# Substitutions in a minibinder against a tick hexosyltransferase

Target, a hexosyltransferase from Amblyomma americanum (possibly one domain): MVERSSEPRLTSRGGWAVIERCRHPLSVLLLVYTAPAGSSRRAVFRDTLMEEVAAQRFNWTAVFFTGRRPAESNVDVWLDQEVDTTGDLVLFPFEDTFAVMSIKFVAAMRWAAENCPVVQHVVKMDDDVLIQPFQVQFTLSRFCACPW

Starting binder: MRKFTEKELEELGKKLDVAGLKLAELIKKDPDASETIEVGDMIFLLRNEEEGVINARLINSDDPDSNIDLLIAESKSGEKKVVFVFPKEQLLQ

Folding the sequences together gives this model.
């Protein structure tokens, strides 16, 4: 068994189901920022936006990205449980504070590059943003490699 | 297409956050704006889509196939927020 010998990078934690979400070609990966304690926001996102995406039969998937909460009693335990059960949450090892927003961005983009090899667009959004999947899909279908 | 290094991507994220705030402010002032906007060393071309959807495309990239788009959206509380759209080729090296 060979361990990585280079300096450790920020490593994410996610179940096998998260990696499977990106193993086939996608038109959109929704790269969704969330907070450690944001389970109700994530549930609403799944039950509203992702239900609409499924109803439209769009080839999209959503992956939530969060760091950990500083040493508090139950949040990290519930995060670990959610990671194992929902299949759409990636948990970074660093504390999720405002000061790490750019580090979180880089870590999420790295995760997508490593795990989502065939995706047309990466859409970065917060977990409380309201988008209309049909309008976004229409807008993206009008993009081309043209001089404007 | 040229991918970003981690440092380049970190700086891009900060610049995009600033650009998003300025774009949201401009669109609030003039919902029909359809021109170029400069934010630091970034130049965005505004594209007024159907049904009032506004797209701001970064046009001063060295690679014309690596355009980044910003879509103006709202949060549940009614706050204007920006959704960033990256083509696949913008992922890390």
């Amino acid at each position: 068994m060979v361990e990585r010998s280079s300096e450790p990078r920020l490593t994410s934690r996610g179940g096998w189901a998260v990696i499977e979400r990106c193993r086939h070609p996608l038109s959109v990966l929704l790269l969704v920022y969330t907070a450690p304690a944001g389970s109700s926001r994530r549930a609403v996102f799944r039950d509203t936006l992702m239900e609409e995406v499924a109803a439209q039969r769009f080839n999209w998937t959503a992956v939530f990205f969060t760091g950990r909460r500083p040493a508090e009693s139950n949040v990290d335990v519930w995060l670990d449980q959610e990671v194992d059960t929902t299949g759409d949450l990636v948990l970074f090892p660093f504390e999720d504070t405002f000061a790490v927003m750019s580090i979180k961005f880089v870590a999420a983009m790295r995760w997508a590059a490593e795990n989502c090899p065939v995706v047309q667009h990466v859409v970065k959004m917060d977990d409380d943003v309201l988008i209309q999947p049909f309008q976004v899909q229409f807008t993206l279908s009008r993009f081309c490699a043209c001089p404007w | 297409m040229r991918k970003f290094t981690e440092k380049e991507l970190e700086e891009l994220g900060k610049k995009l956050d600033v650009a998003g705030l300025k774009l949201a402010e401009l669109i609030k002032k003039d919902p029909d704006a359809s021109e170029t906007i400069e934010v630091g060393d970034m130049i965005f071309l505004l594209r007024n889509e159907e049904e009032g959807v506004i797209n701001a495309r970064l046009i001063n990239s060295d690679d014309p196939d690596s355009n980044i788009d910003l879509l103006i959206a709202e949060s549940k509380s009614g706050e204007k927020k920006v959704v960033f759209v990256f083509p696949k080729e913008q992922l890390l090296q």

The binder's first helix lay against the target helix carrying S102, F105, V106, M109 and R110. Its fourth and fifth strands made backbone hydrogen bonds along target Q120 to L130, while its sheet faced V136, R142, F143 and W148. Below, residues numbered above 100 are the target's, and the rest are the binder's unless stated.

All structures and changes in binding were computed, and none was checked by experiment. Each mutant was compared with the parent sequence, the best design up to that point.

## The rim and the sheet

The first mutant, V to K at position 53 with L to Q at position 91, was predicted to be tolerated. L91 had rested on target M109, A112, A113 and V122, and V53 had grazed Q135. Neither polar replacement held a steady contact, suggesting that both positions were dispensable. The parent was kept.

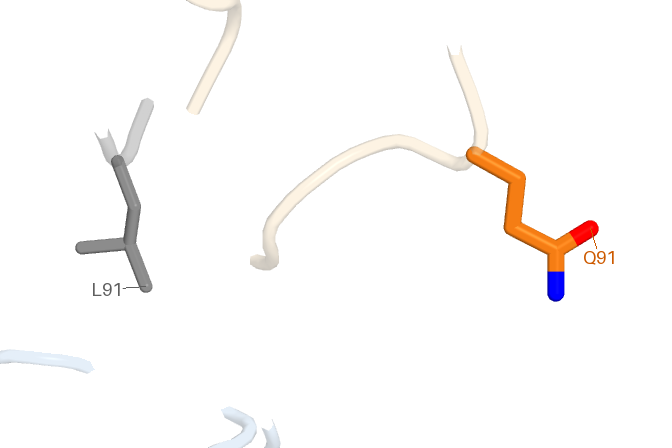
L to Q at position 91, old binder overlaid on the new pose, with the old side chain gray, the new one orange and no target residue (otherwise blue) near enough to draw. These views use one predicted model apiece and draw its polar contacts as dashes; the text follows the consensus of the predictions, so the two can differ.

E to R at position 49 with E to D at position 51 was also predicted to be tolerated, and was not adopted. R49 gave up the salt bridge to target R142 but hydrogen-bonded to T139 and the Q135 backbone and leaned on F138, perhaps compensating. Position 51 still only brushed Q135.

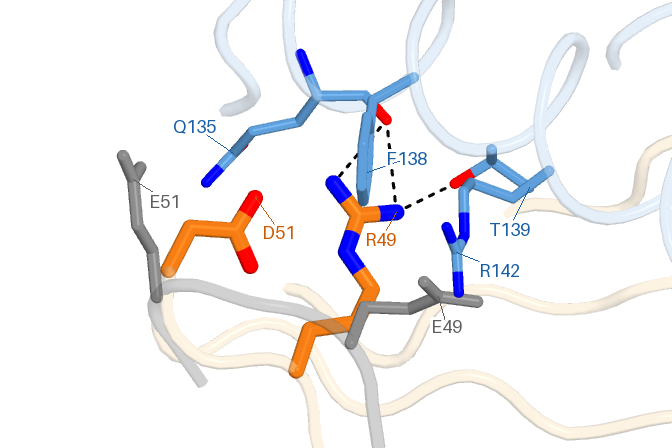
E to R at position 49 and E to D at position 51, with target Q135, F138, T139 and R142.

Combining E to P at position 51 with R to N at position 57 was predicted to be severely damaging. The shorter N57 lost arginine's packing on target W148, and F84 came off K124. Proline may also have strained its loop.

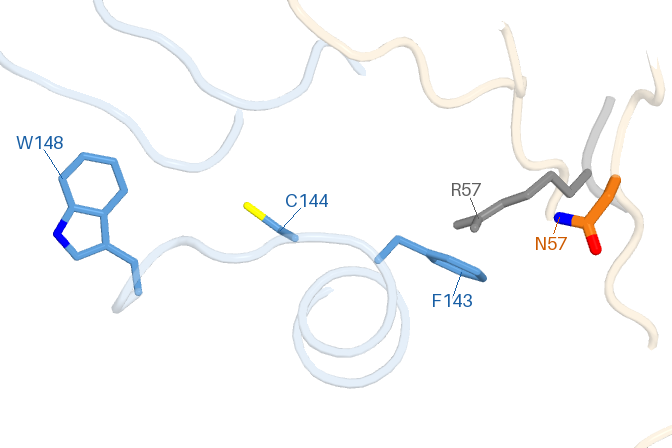
R to N at position 57, with target F143, C144 and W148.

For N to A at position 55 with F to Y at position 84, the prediction was neutral. A55 still met target F143, and Y84 preserved both the packing and the backbone hydrogen bond with K124. The parent stayed.

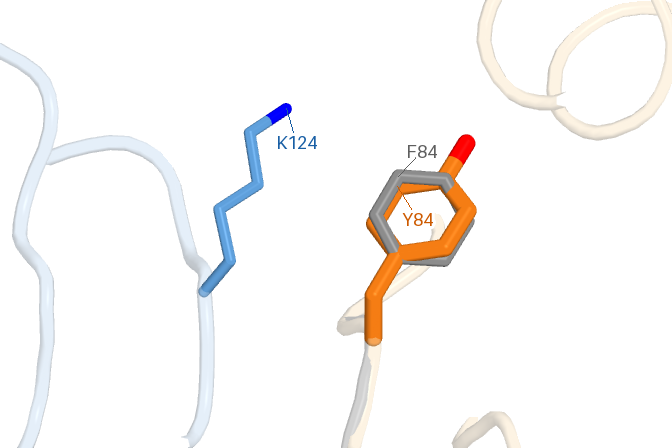
F to Y at position 84, with target K124.

## The paired strands and their surroundings

K to L at position 81 with L to M at position 91 was predicted to be highly damaging. The complex could not be modelled reliably. Since glutamine had been accepted at 91, suspicion fell on removing K81, whose positive charge had paired with target D126 and D128.

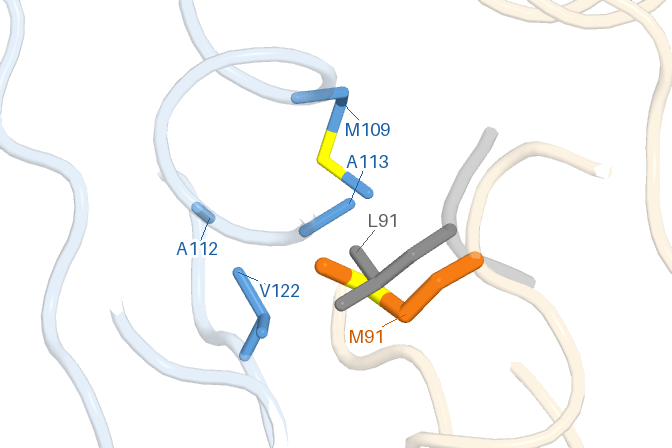
L to M at position 91, with target M109, A112, A113 and V122.

Heavy damage was predicted for E to P at position 6 with E to I at position 74. P6 lost the salt bridge to target R110 and most of the packing on V106 and R110. I74 no longer made the backbone hydrogen bond to L130. Either loss could have been responsible.

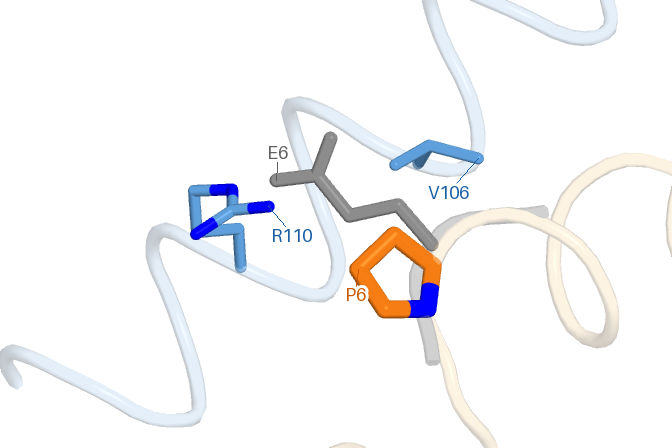
E to P at position 6, with target V106 and R110.

V to E at position 83, alone, was predicted to be strongly damaging. Glutamate kept valine's contact with target M125, reached V129 and hydrogen-bonded to the D126 backbone. However, it put a negative charge among hydrophobic residues and beside acidic D126, which probably outweighed those gains.

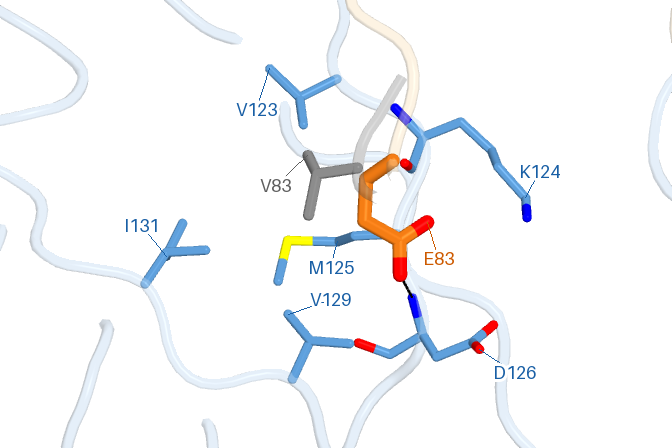
V to E at position 83, with target V123, K124, M125, D126, V129 and I131.

The mutant with E to S at position 51 and E to Y at position 74 was predicted to be damaging. Local contacts changed little, with Y74 retaining the backbone bond to target L130. Both K81 salt bridges disappeared, however, a possible indirect cause.

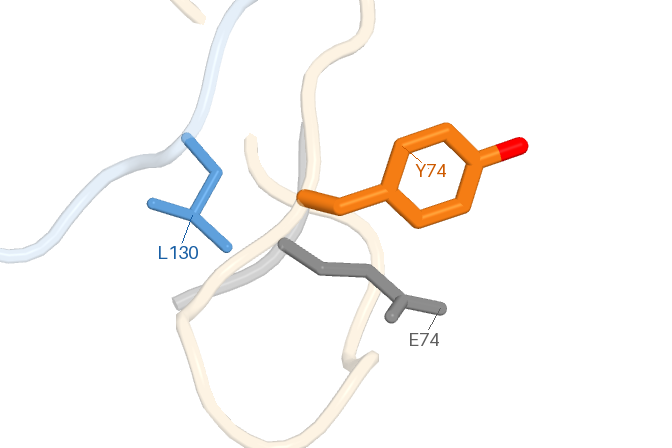
E to Y at position 74, with target L130.

R to G at position 57 with K to P at position 76 was predicted to do severe damage. Proline has no amide hydrogen, and P76 lost the backbone bond to target D128 along with the packing on L130. G57 lost W148, and the K81 salt bridges again broke.

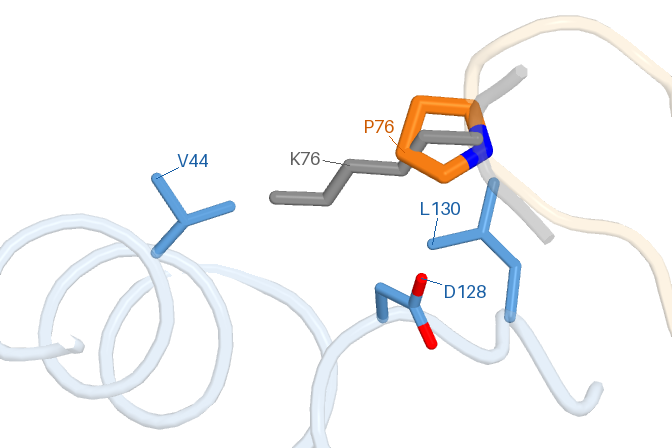
K to P at position 76, with target V44, D128 and L130.

## The first helix and the contact with W148

L to M at position 9 with R to Y at position 57 was predicted to be very damaging. M9 kept target F105 and V106 but missed M109, and Y57, although aromatic, made no lasting contact with W148.

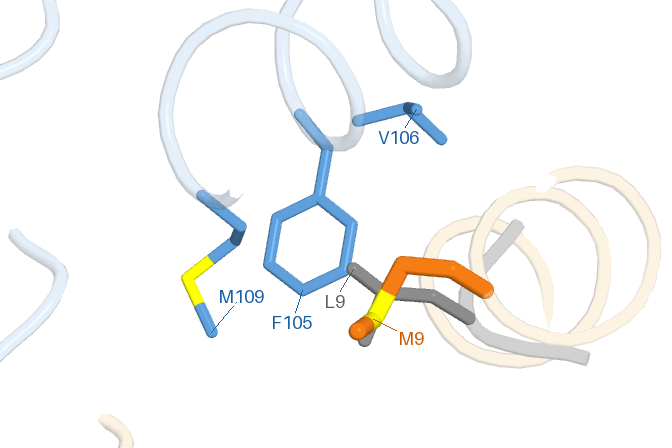
L to M at position 9, with target F105, V106 and M109.

Pairing E to K at position 51 with R to N at position 57 was predicted to be damaging. Neither new residue held onto the target. Every R57 replacement had lost W148 and fared worse, suggesting that arginine mattered in this parent, though it was never changed alone.

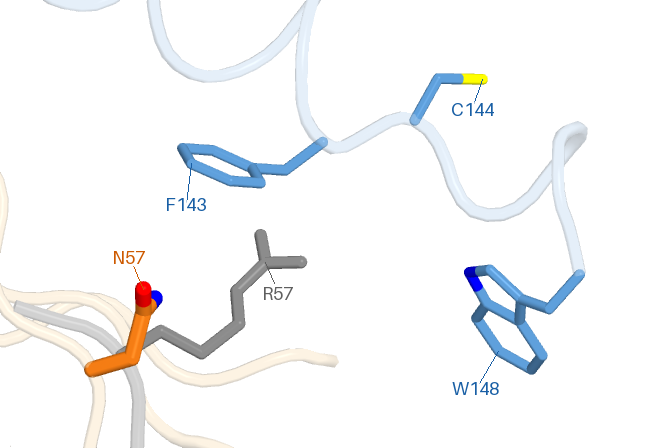
R to N at position 57, with target F143, C144 and W148.

## The sheet facing V136 to F143

N to Q at position 67 with L to F at position 71 was predicted to be advantageous, and this mutant became the parent sequence. L71 had touched target V136, whereas the larger ring reached I131 and T139. Q67 had no stable contact, so fuller hydrophobic packing at 71 was the likelier explanation, though unproven.

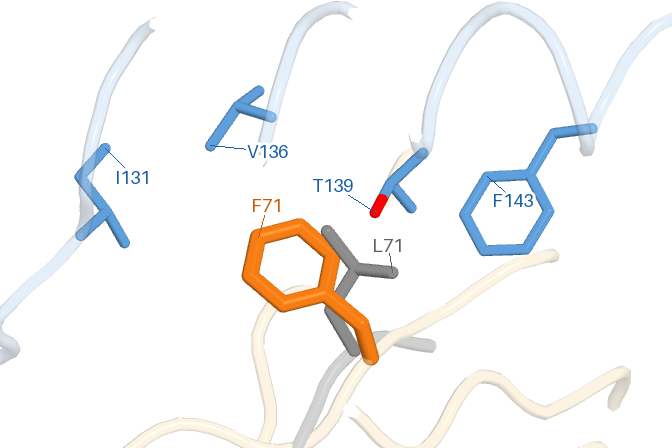
L to F at position 71, with target I131, V136, T139 and F143.

An advantage was predicted for D to L at position 69 with Q to D at position 90, and both were carried forward. Position 69 packed on target F143 before and after, but leucine plausibly suited the aromatic ring better than a carboxylate did. D90 only skimmed A113, and the two contributions were not separated.

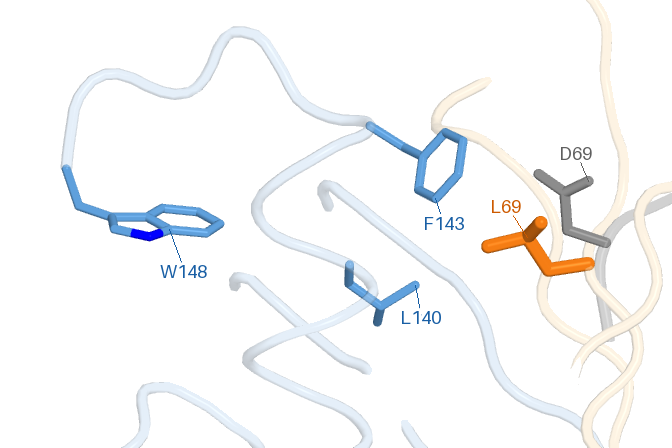
D to L at position 69, with target L140, F143 and W148.

F to Y at position 71 was predicted to be severely damaging. In the current parent, F71 lay on target V136 and T139. Tyrosine kept only V136, and E50 lost its hydrogen bond to T139 and its salt bridge to R142. The added hydroxyl apparently did not fit this spot.

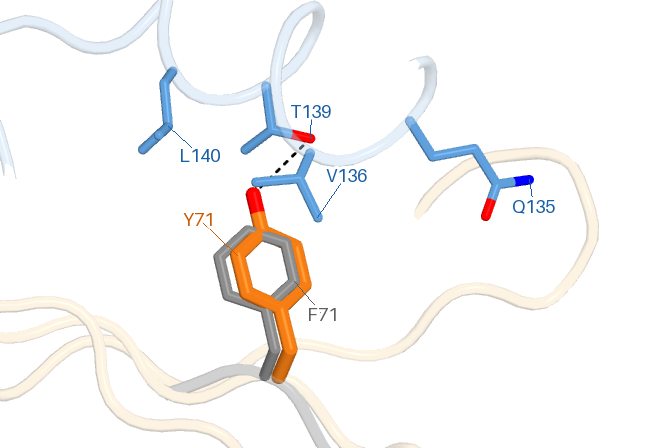
F to Y at position 71, with target Q135, V136, T139 and L140.

## The fifth strand and its neighbors

V to A at position 85 was predicted to be tolerated, leaving the parent unchanged. Alanine kept target L140 but lost H121 and V123, so those two contacts seemed to add little.

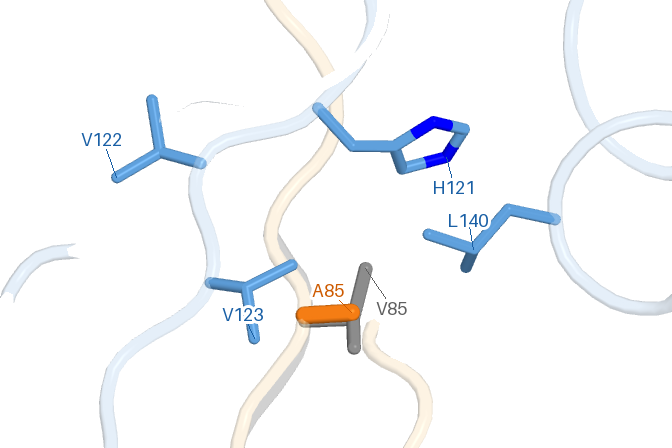
V to A at position 85, with target H121, V122, V123 and L140.

F to M at position 71 with V to Y at position 85 was predicted to be highly damaging. M71 lost target V136 and scarcely reached T139, while Y85 spread across V123, V136 and L140. Losing the ring at 71, crowding at 85, or both could explain this.

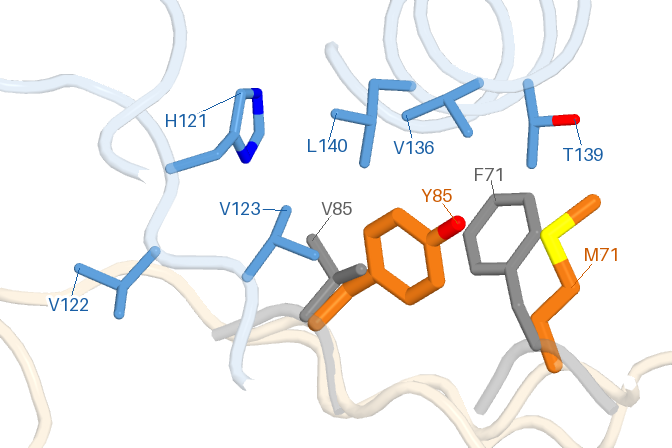
F to M at position 71 and V to Y at position 85, with target H121, V122, V123, V136, T139 and L140.

On its own, F to M at position 84 was predicted to be advantageous, and it was adopted. Methionine retained the backbone bond and packing with target K124 but dropped phenylalanine's contact with F105. The contacts did not explain the gain.

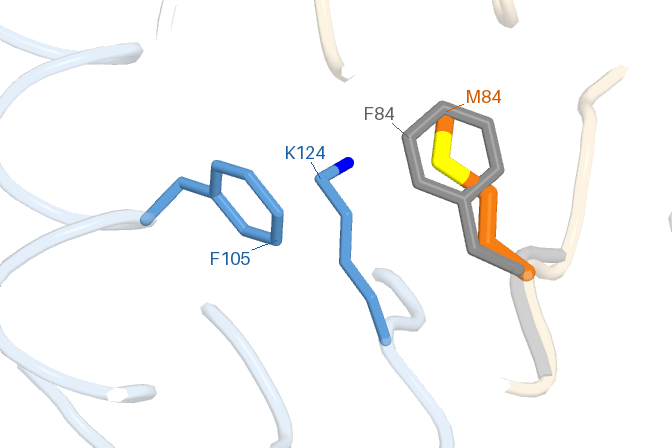
F to M at position 84, with target F105 and K124.

## The complex as a whole

This last mutant was the best overall, with a confidently modelled interface and a far better predicted outcome than the starting binder. It carried Q67, L69, F71, M84 and D90.

Final binder: MRKFTEKELEELGKKLDVAGLKLAELIKKDPDASETIEVGDMIFLLRNEEEGVINARLINSDDPDSQILLFIAESKSGEKKVVMVFPKEDLLQ

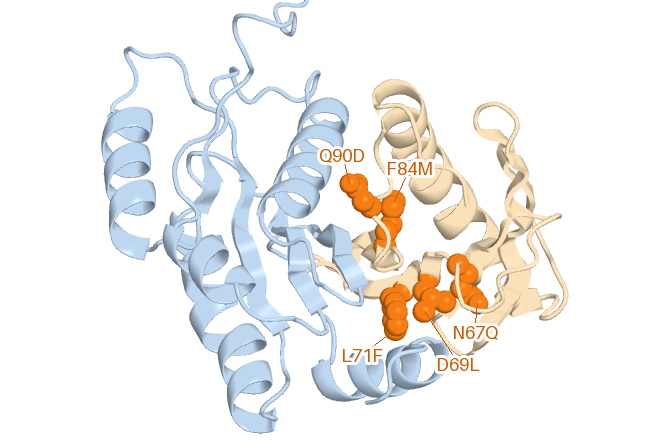
The final complex, target pale blue and binder pale orange, with side chains that differ from the start as orange spheres.

The predictions favored keeping the backbone pairing of binder positions 74, 76, 84, 86 and 88 with target L130, D128, K124, V122 and Q120. Around it they favored nonpolar side chains: phenylalanine at 71 on V136 and T139, leucine at 69 on F143, valine at 83 on M125, methionine at 84 on K124, and valine or alanine at 85 on L140. L9 and F86 covered F105 and M109, although F86 was never varied.

Complementary charges framed this core, with E6 at target R110, E49 and E50 at R142, and K81 at D126. Positions 49, 53, 55 and 91 accepted the changes made in the neutral mutants.

The clearest things to avoid, by prediction, were glutamate at 83 and tyrosine at 71. Paired substitutions also argued, less directly, against proline at 6 or 76 and against replacing E74, K81 or R57, though R57 no longer touched the target steadily in the final model.